Interviewer: The target is a cupin domain-containing protein from Actinomycetes: MDLGVWEMTEGGMYDTEADEVFVVLSGRATVQFLSPGGSVESVQELGPHTLMRLTAGTRTRWDVTQTLRKIYLTAPGG

The starting antibody Fv is: VH: EVQLVQSGAEVKKPGSSVKVSCKASGYTFTRHSMHWVRQAPGQGLEWIGYIKPSIDLTKYAQKFQGRVTLTSDKSTSTAYMELSSLRSEDTAVYYCARQQRGYNSMDVWGQGTTVTVSS VL: DIQMTQSPSSLSASVGDRVTITCRASEHIETYVSWYQQKPGKVPKLLIYNSKKLQEGVPSRFSGSGSGTDFTLTISSLQPEDVATYYCQHGDLDSYTFGQGTRLEIK

This is the structural model for those sequences.
Amino acid sequence: MDLGVWEMTEGGMYDTEADEVFVVLSGRATVQFLSPGGSVESVQELGPHTLMRLTAGTRTRWDVTQTLRKIYLTAPGG
Amino acid sequence: EVQLVQSGAEVKKPGSSVKVSCKASGYTFTRHSMHWVRQAPGQGLEWIGYIKPSIDLTKYAQKFQGRVTLTSDKSTSTAYMELSSLRSEDTAVYYCARQQRGYNSMDVWGQGTTVTVSS
Amino acid sequence: DIQMTQSPSSLSASVGDRVTITCRASEHIETYVSWYQQKPGKVPKLLIYNSKKLQEGVPSRFSGSGSGTDFTLTISSLQPEDVATYYCQHGDLDSYTFGQGTRLEIK
Repeated sequence: MDLGVWEMTEGGMYDTEADEVFVVLSGRATVQFLSPGGSVESVQELGPHTLMRLTAGTRTRWDVTQTLRKIYLTAPGG
Repeated sequence: EVQLVQSGAEVKKPGSSVKVSCKASGYTFTRHSMHWVRQAPGQGLEWIGYIKPSIDLTKYAQKFQGRVTLTSDKSTSTAYMELSSLRSEDTAVYYCARQQRGYNSMDVWGQGTTVTVSS
Repeated sequence: DIQMTQSPSSLSASVGDRVTITCRASEHIETYVSWYQQKPGKVPKLLIYNSKKLQEGVPSRFSGSGSGTDFTLTISSLQPEDVATYYCQHGDLDSYTFGQGTRLEIK
């Protein structure tokens, strides 16, 4: 199990996620969860103390409005 | 400290295949997608595809779909690109490039591998 | 399927000149553009990411701007060591694309 801190400054990014659990330490962002065809299925807002789980293979769009720092846990090699 | 070291130059005949390696060091291999980009002599950069090692996800440019295979070996932190059915227009320098974490940019590049396809 | 078109294809400028290179997407994009410098005989080097953020170790005379379809790279005061070909790049989950490149020379 890999533990770490991740930081992303203002901006946006698409990603395909690995299995991960994280807690937000600071910052503000939104995460859009996308269907395989690219349509938005849901949106989650991130701020301090947000706890979330990401499932491997999930397509996402991240939009960071205040530098985001998170502690994450993921599978070894993930 | 972060390095991508690629395998040596290759000379190939049309119709054959080539497999180029890219050994990563100085960072956690599974935390970054690895891109492959080529540059024919005197030409610009052309994206081939990427692999995300953490989930073995691959994406290929339409032009290369069916001829390219991207793989990785997490135990050795090495990415591979195999290109088959080689033709003379595949003569190029082939780069591996690490995707910058949190962005769609490529922040570290390998030294390049020259592949020459000639009869 | 997004195409990135750079202008100009080549240019020649004097040391100290302000240089602007543009990159146009074939349609509106909601992502960001990166800029790379490739000096003769060298591998590409990331200069700008997220359209305007300066990569670590890159001189502050380089800057980027733009959104939607039109993006620019600016060198505020051209130096002799800036002779290179410059590429813009876009990417999303499924596809990445480079512009065709802009070759910059010193007069």

Designer: Every structure and outcome here comes from a prediction model, with no binding measured.

Interviewer: Numbering each chain sequentially, we begin with heavy Leu57Ser and light Leu93Lys. Heavy Leu57 rests on target Thr16, and light Leu93 on target Tyr14, Asp15 and Arg59. What happens?

Designer: The calculation strongly disfavors the pair and finds no reliable pose. Losing two hydrophobic contacts, or bringing lysine near target Arg59, could be responsible. The starting sequence remains the working design.

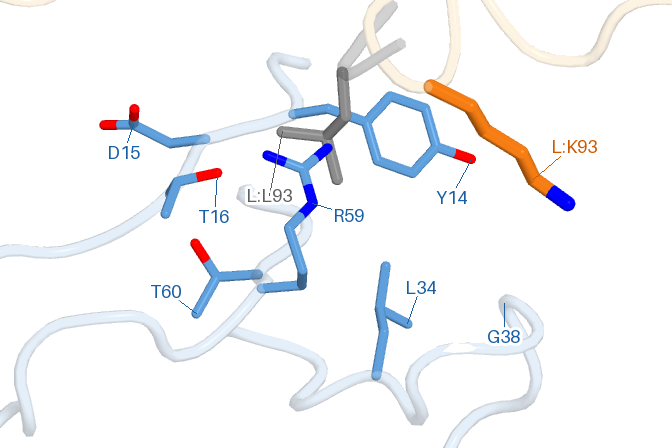
Light Leu93Lys is shown near target Tyr14, Asp15 and Arg59, with the old side chain gray, the new one orange and target residues blue. In every panel, a dashed line is a polar contact in that particular model; only those that persist from model to model count as bonds in the text.

Interviewer: What about heavy Ile55Tyr with heavy Gln99Phe? The isoleucine touches target Thr16 and Ala18, while the glutamine grazes Met13.

Designer: Predicted binding is about the same, so neither is kept. Heavy Tyr55 hydrogen-bonds to the target backbone at Thr16 and Glu17, and heavy Arg101 gains a salt bridge to target Asp15. But heavy Phe99 finds no steady partner, and bonds to target Thr9 and Glu10 disappear, perhaps cancelling the gains.

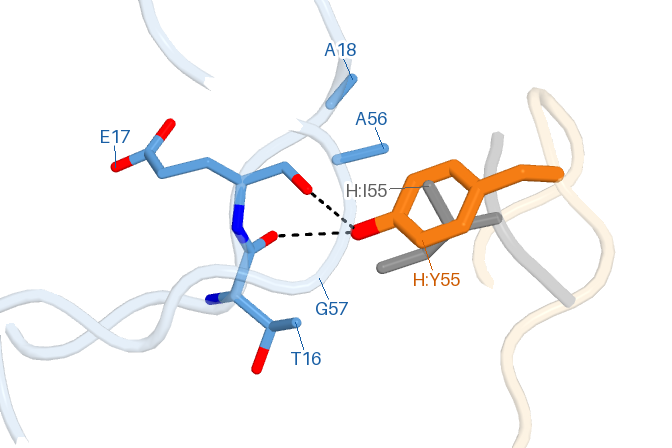
Heavy Ile55Tyr is shown with target Thr16, Glu17 and Ala18.

Interviewer: Suppose the leucines against target Thr16 and the Tyr14 patch change differently, as heavy Leu57Met and light Leu93Pro?

Designer: Predicted binding is much weaker, with no dependable placement of the antibody. Methionine preserves hydrophobic character, whereas proline may distort the light CDR3 loop, but the two effects cannot be separated.

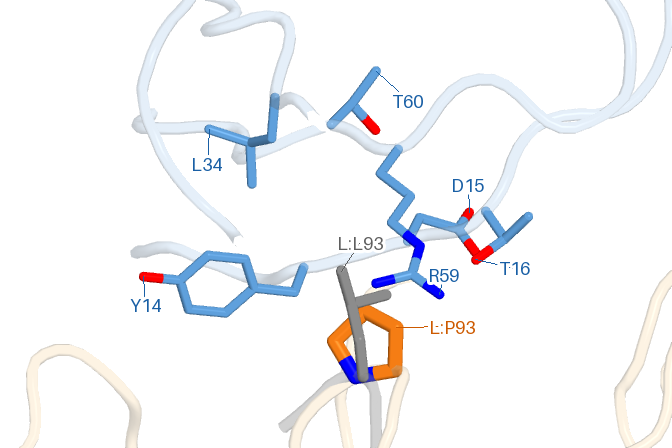
Light Leu93Pro is shown with target Tyr14, Asp15 and Arg59.

Interviewer: Heavy Tyr103 hydrogen-bonds to target Thr9, and light Asp94 forms a salt bridge with target Arg59. How do heavy Tyr103Arg and light Asp94Asn fare?

Designer: The calculation is essentially indifferent, and the working design stays. Heavy Arg103 only brushes target Thr9 and Met13, and light Asn94 hardly reaches Arg59. The original bonds may contribute little overall, as can happen when water competes for polar groups.

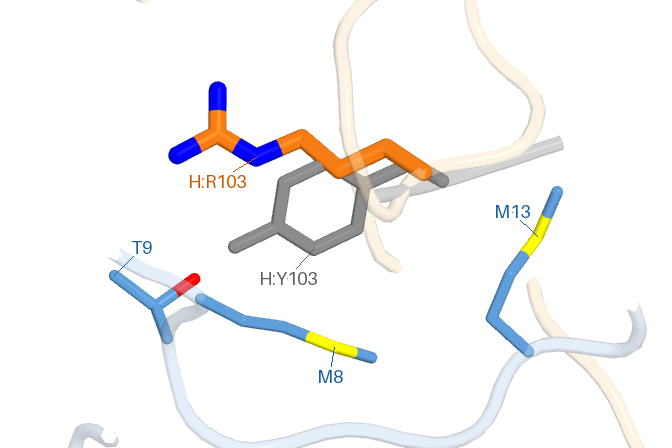
Heavy Tyr103Arg is shown with target Met8, Thr9 and Met13.

Interviewer: And light Tyr32Gln with light Leu93Ile? The tyrosine lies over target Gly11 and Gly12, and the leucine against Tyr14, Asp15 and Arg59.

Designer: This variant is heavily disfavored by the calculation, and its pose is uncertain. Glycines leave backbone exposed for a flat ring to cover, which glutamine may do poorly. Isoleucine's branching close to the backbone could also fit badly.

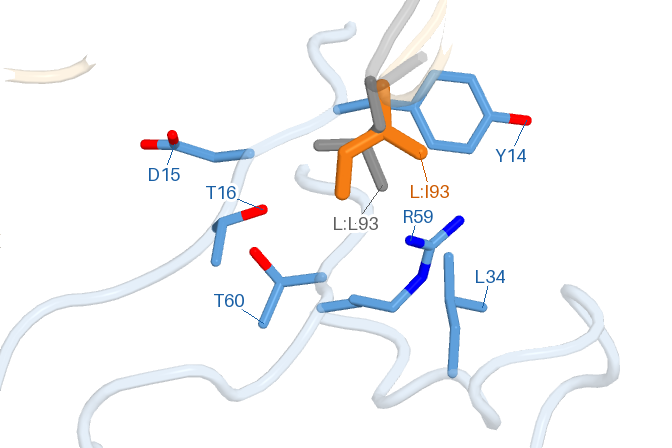
Light Leu93Ile is shown with target Tyr14, Asp15 and Arg59.

Interviewer: Heavy Arg101 leans on target Trp6 and hydrogen-bonds to Tyr72. What if heavy Arg101Tyr comes with light Asp94Leu, replacing the partner of target Arg59?

Designer: Predicted binding is weaker. Heavy Tyr101 still meets target Trp6 but loses the Tyr72 bond, and light Leu94 has no lasting contact. Since that salt bridge seemed dispensable earlier, the cost may lie in an exposed leucine or the ring's fit at heavy 101.

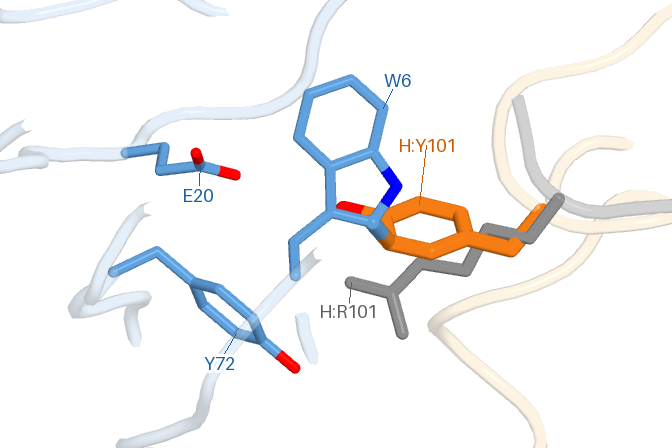
Heavy Arg101Tyr is shown with target Trp6, Glu20 and Tyr72.

Interviewer: Then take heavy Arg101Glu and light Leu93His, again changing the residues against target Trp6 and Tyr72 and against the Tyr14 patch.

Designer: The calculation favors this pair, which becomes the working design. Heavy Glu101 touches and hydrogen-bonds to target Trp6. Light His93 keeps leucine's contacts and adds hydrogen bonds to the target backbone at Asp15 and Thr60. Heavy Asn104 also engages target Met13 and the Tyr14 backbone. A ring that both packs and bonds plausibly suits this patch, though neither swap can claim the gain alone.

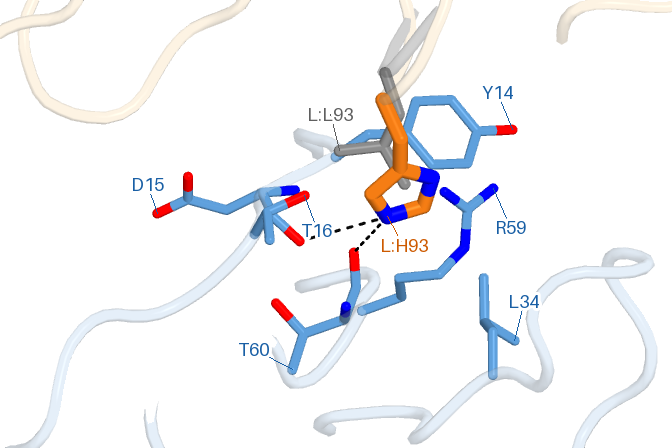
Light Leu93His is shown with target Tyr14, Asp15, Arg59 and Thr60.

Interviewer: How about heavy Asn104Asp with light His93Phe, changing the residues that now bond to the target backbone at Tyr14, Asp15 and Thr60?

Designer: Predicted binding becomes far weaker. Heavy Asp104 makes no stable contact, and light Phe93 packs broadly, reaching target Leu34, but forms neither of histidine's bonds. Neither new side chain normally donates a hydrogen bond, a likely handicap against backbone carbonyls.

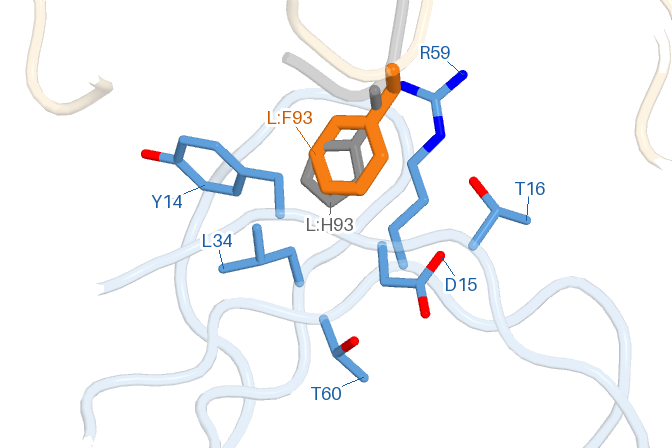
Light His93Phe is shown with target Tyr14, Asp15, Leu34 and Thr60.

Interviewer: Light Asp92 sits against target Tyr14. What does light Asp92Glu do by itself?

Designer: It is sharply disfavored by the calculation. Glutamate still touches target Tyr14, but heavy Asn104 loses its hold on target Met13 and the Tyr14 backbone. One extra methylene may be enough to disturb the neighboring heavy loop.

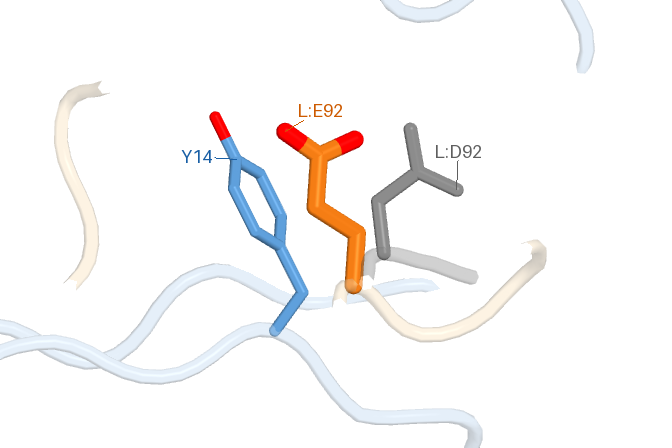
Light Asp92Glu is shown with target Tyr14.

Interviewer: Next come heavy Tyr103His and light Asn50Ser. The tyrosine touches target Met8 and bonds to Thr9, while the asparagine skims Glu10 through Gly12.

Designer: Predicted binding is stronger, and both join the working design. Heavy His103 keeps a hydrogen bond to target Thr9 and settles on Gly11, while light Ser50 bonds to the target's Gly12 backbone. Light Tyr49 gains a bond to target Thr9, and light Lys53 trades its backbone bond at target Glu10 for a salt bridge. Together, the smaller side chains probably let this stretch nestle closer.

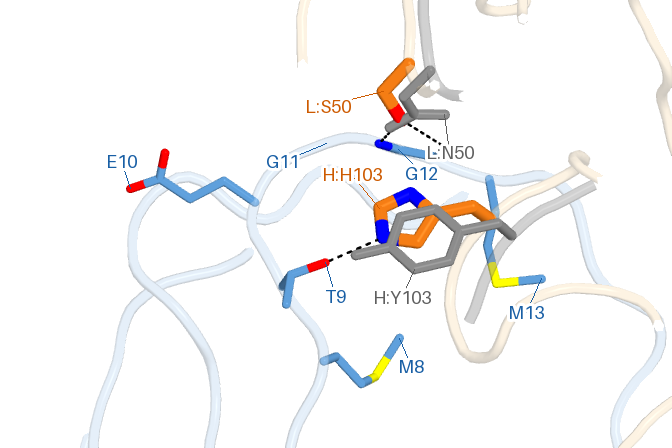
Heavy Tyr103His and light Asn50Ser are shown along target Met8 through Met13.

Interviewer: What of heavy Asn104Phe with light Asp92Gly? Both old residues touch target Tyr14, with the asparagine also meeting Met13 and bonding to the Tyr14 backbone.

Designer: The calculation disfavors them by a wide margin. Heavy Phe104 covers target Gly12 through Tyr14 without that bond, and light Gly92 scarcely reaches Tyr14. Backbone bonds to target Gly12, Thr16 and Thr60 also vanish, suggesting that added hydrophobic surface cannot replace a precise polar fit.

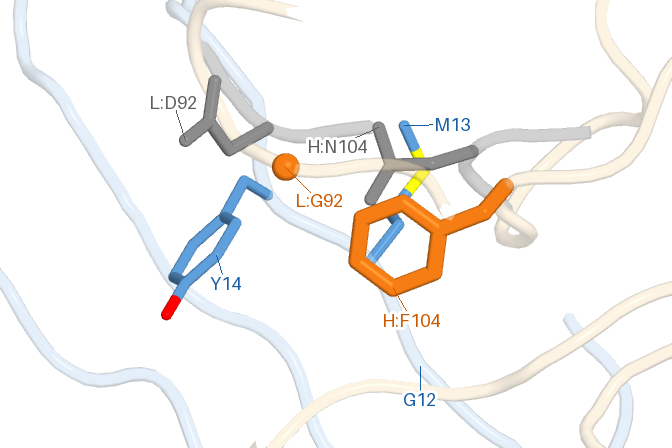
Heavy Asn104Phe and light Asp92Gly are shown with target Gly12, Met13 and Tyr14.

Interviewer: Heavy Gly102 is only loosely near target Met8, Gly12 and Met13, while heavy His103 holds Thr9 and Gly11. How do heavy Gly102Leu and His103Phe compare?

Designer: They leave predicted binding much weaker. Heavy Leu102 reaches target Trp6 and Met8, but heavy Phe103 makes only glancing contacts, and light Tyr49 and Ser50 lose their hydrogen bonds. Added bulk, or the loss of glycine's flexibility, may unsettle the fit.

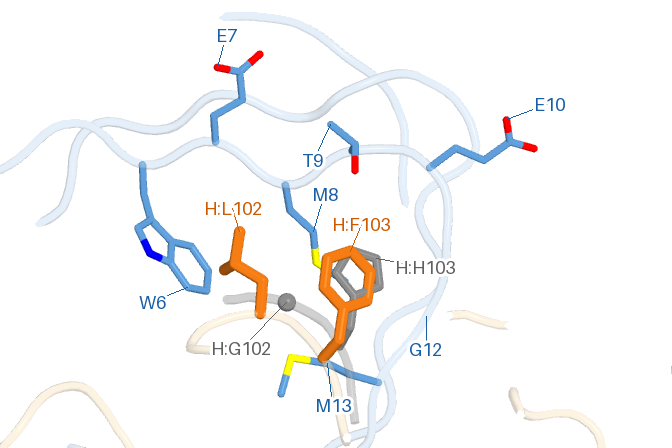
Heavy Gly102Leu and His103Phe are shown with target Trp6, Met8, Thr9 and Met13.

Interviewer: And light His93Trp alone, where histidine packs in the target's Tyr14 patch and bonds to the Asp15 and Thr60 backbone?

Designer: Predicted binding hardly changes, so histidine stays. Tryptophan keeps both bonds and reaches target Leu34, although light Glu30 and Thr31 lose contacts. Like histidine, and unlike phenylalanine, it has a ring NH, which suggests that hydrogen bonding matters more here than ring size.

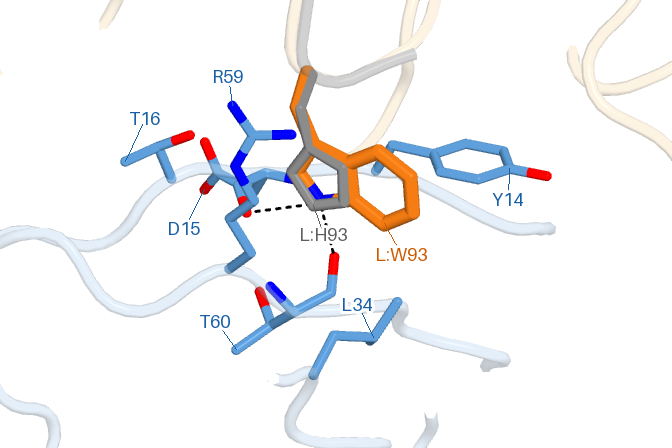
Light His93Trp is shown with target Tyr14, Asp15, Leu34 and Thr60.

Interviewer: Light Gly91 makes only faint contact with target Tyr14. What follows from light Gly91Arg?

Designer: The swap is strongly disfavored by the calculation. Arginine packs against target Tyr14 and bonds to its backbone, but heavy His103 leaves target Gly11, and heavy Arg31 loses a salt bridge to target Glu20. The large side chain seems to shift the wider interface.

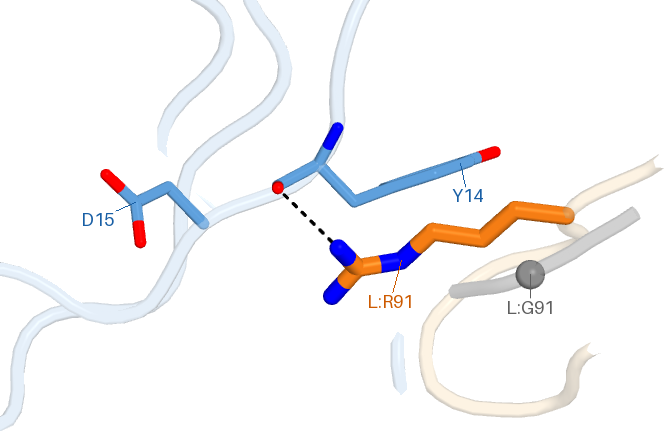
Light Gly91Arg is shown with target Tyr14 and Asp15.

Interviewer: Consider heavy Ile55Tyr with light Glu30Asn. The isoleucine touches target Thr16 and Ala18, and the glutamate holds target Arg61 through a salt bridge and a backbone hydrogen bond.

Designer: Here predicted binding is weaker. Heavy Tyr55 again bonds to the target backbone at Thr16 and Glu17, while heavy Lys52 loses its own bond to Thr16. Light Asn30 barely reaches target Arg61. The earlier Tyr55 variant was neutral, so the lost charge pair is a suspect, though unproven.

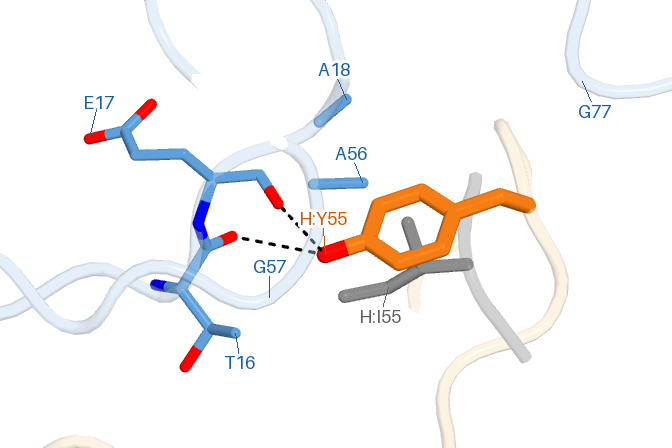
Heavy Ile55Tyr is shown with target Thr16, Glu17, Ala18 and Gly77.

Interviewer: Heavy Glu101 touches and hydrogen-bonds to target Trp6. What does heavy Glu101Lys bring?

Designer: It is favored by the calculation and enters the working design. Lysine gives up the bond but lies against target Trp6 and Glu7, and heavy His32 now meets Trp6 too. With glutamate and lysine each appearing in a favored variant, charge alone is an unlikely explanation. A flexible, unbranched chain may fit beside the indole better than arginine's broad tip or tyrosine's ring.

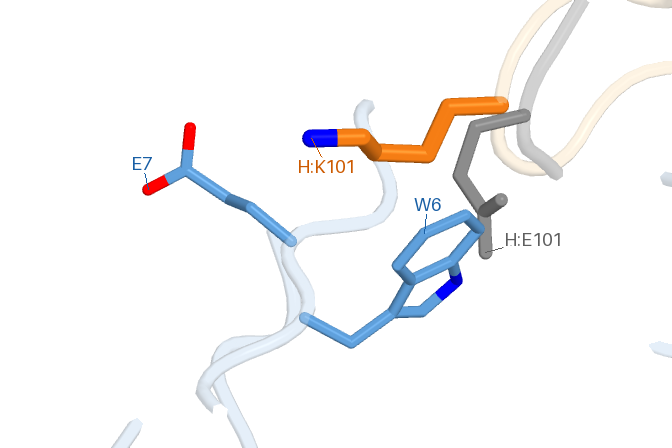
Heavy Glu101Lys is shown with target Trp6 and Glu7.

Interviewer: What about heavy Asn104Val with light Ser50Glu? The asparagine touches target Met13 and bonds to the Tyr14 backbone, and the serine bonds to the Gly12 backbone.

Designer: Predicted binding is far weaker, and no trustworthy pose emerges. Valine's side chain cannot hydrogen-bond, and glutamate may be crowded or repelled near target Glu10. Either could be at fault.

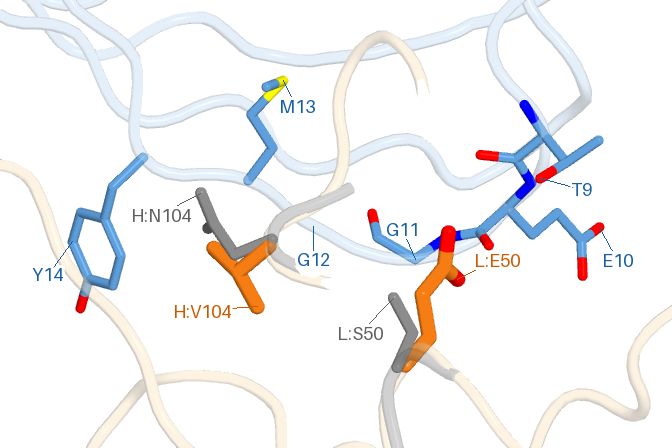
Heavy Asn104Val and light Ser50Glu are overlaid on the working design's pose, beside target Thr9 through Tyr14.

Interviewer: Which design comes out best overall?

Designer: The one carrying heavy Arg101Lys and Tyr103His with light Asn50Ser and Leu93His. Its predicted binding is much stronger than at the start, and its modelled interface is confident.

Its sequence is: VH: EVQLVQSGAEVKKPGSSVKVSCKASGYTFTRHSMHWVRQAPGQGLEWIGYIKPSIDLTKYAQKFQGRVTLTSDKSTSTAYMELSSLRSEDTAVYYCARQQKGHNSMDVWGQGTTVTVSS VL: DIQMTQSPSSLSASVGDRVTITCRASEHIETYVSWYQQKPGKVPKLLIYSSKKLQEGVPSRFSGSGSGTDFTLTISSLQPEDVATYYCQHGDHDSYTFGQGTRLEIK

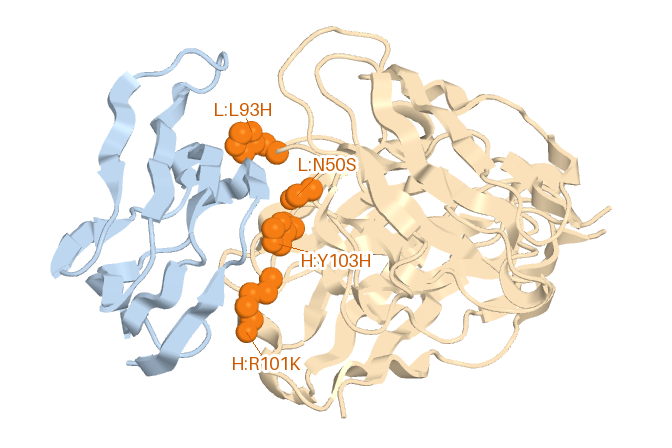
The whole final complex shows the target in pale blue and the antibody in pale orange, with side chains that differ from the start as orange spheres.

Interviewer: So what does this target want from a binder?

Designer: The predictions favor close packing from target Trp6 through Thr16, with hydrogen bonds to exposed backbone. Light 93 suits a ring with an NH, histidine or tryptophan, for target Asp15 and Thr60. Heavy Asn104 serves the target's Tyr14 backbone, and every variant replacing it fares far worse, although each includes another swap. Compact polar residues at heavy 103 and light 50 suit target Thr9 through Gly12, alongside the ring of light Tyr32, and lysine is preferred at heavy 101 against target Trp6.

The calculations argue against enlarging light Gly91 or Asp92 and, less directly, against bulk at heavy Gly102, losing light Glu30, or trading hydrogen-bond donors for purely hydrophobic side chains. They favor new contacts that leave the neighboring ones intact.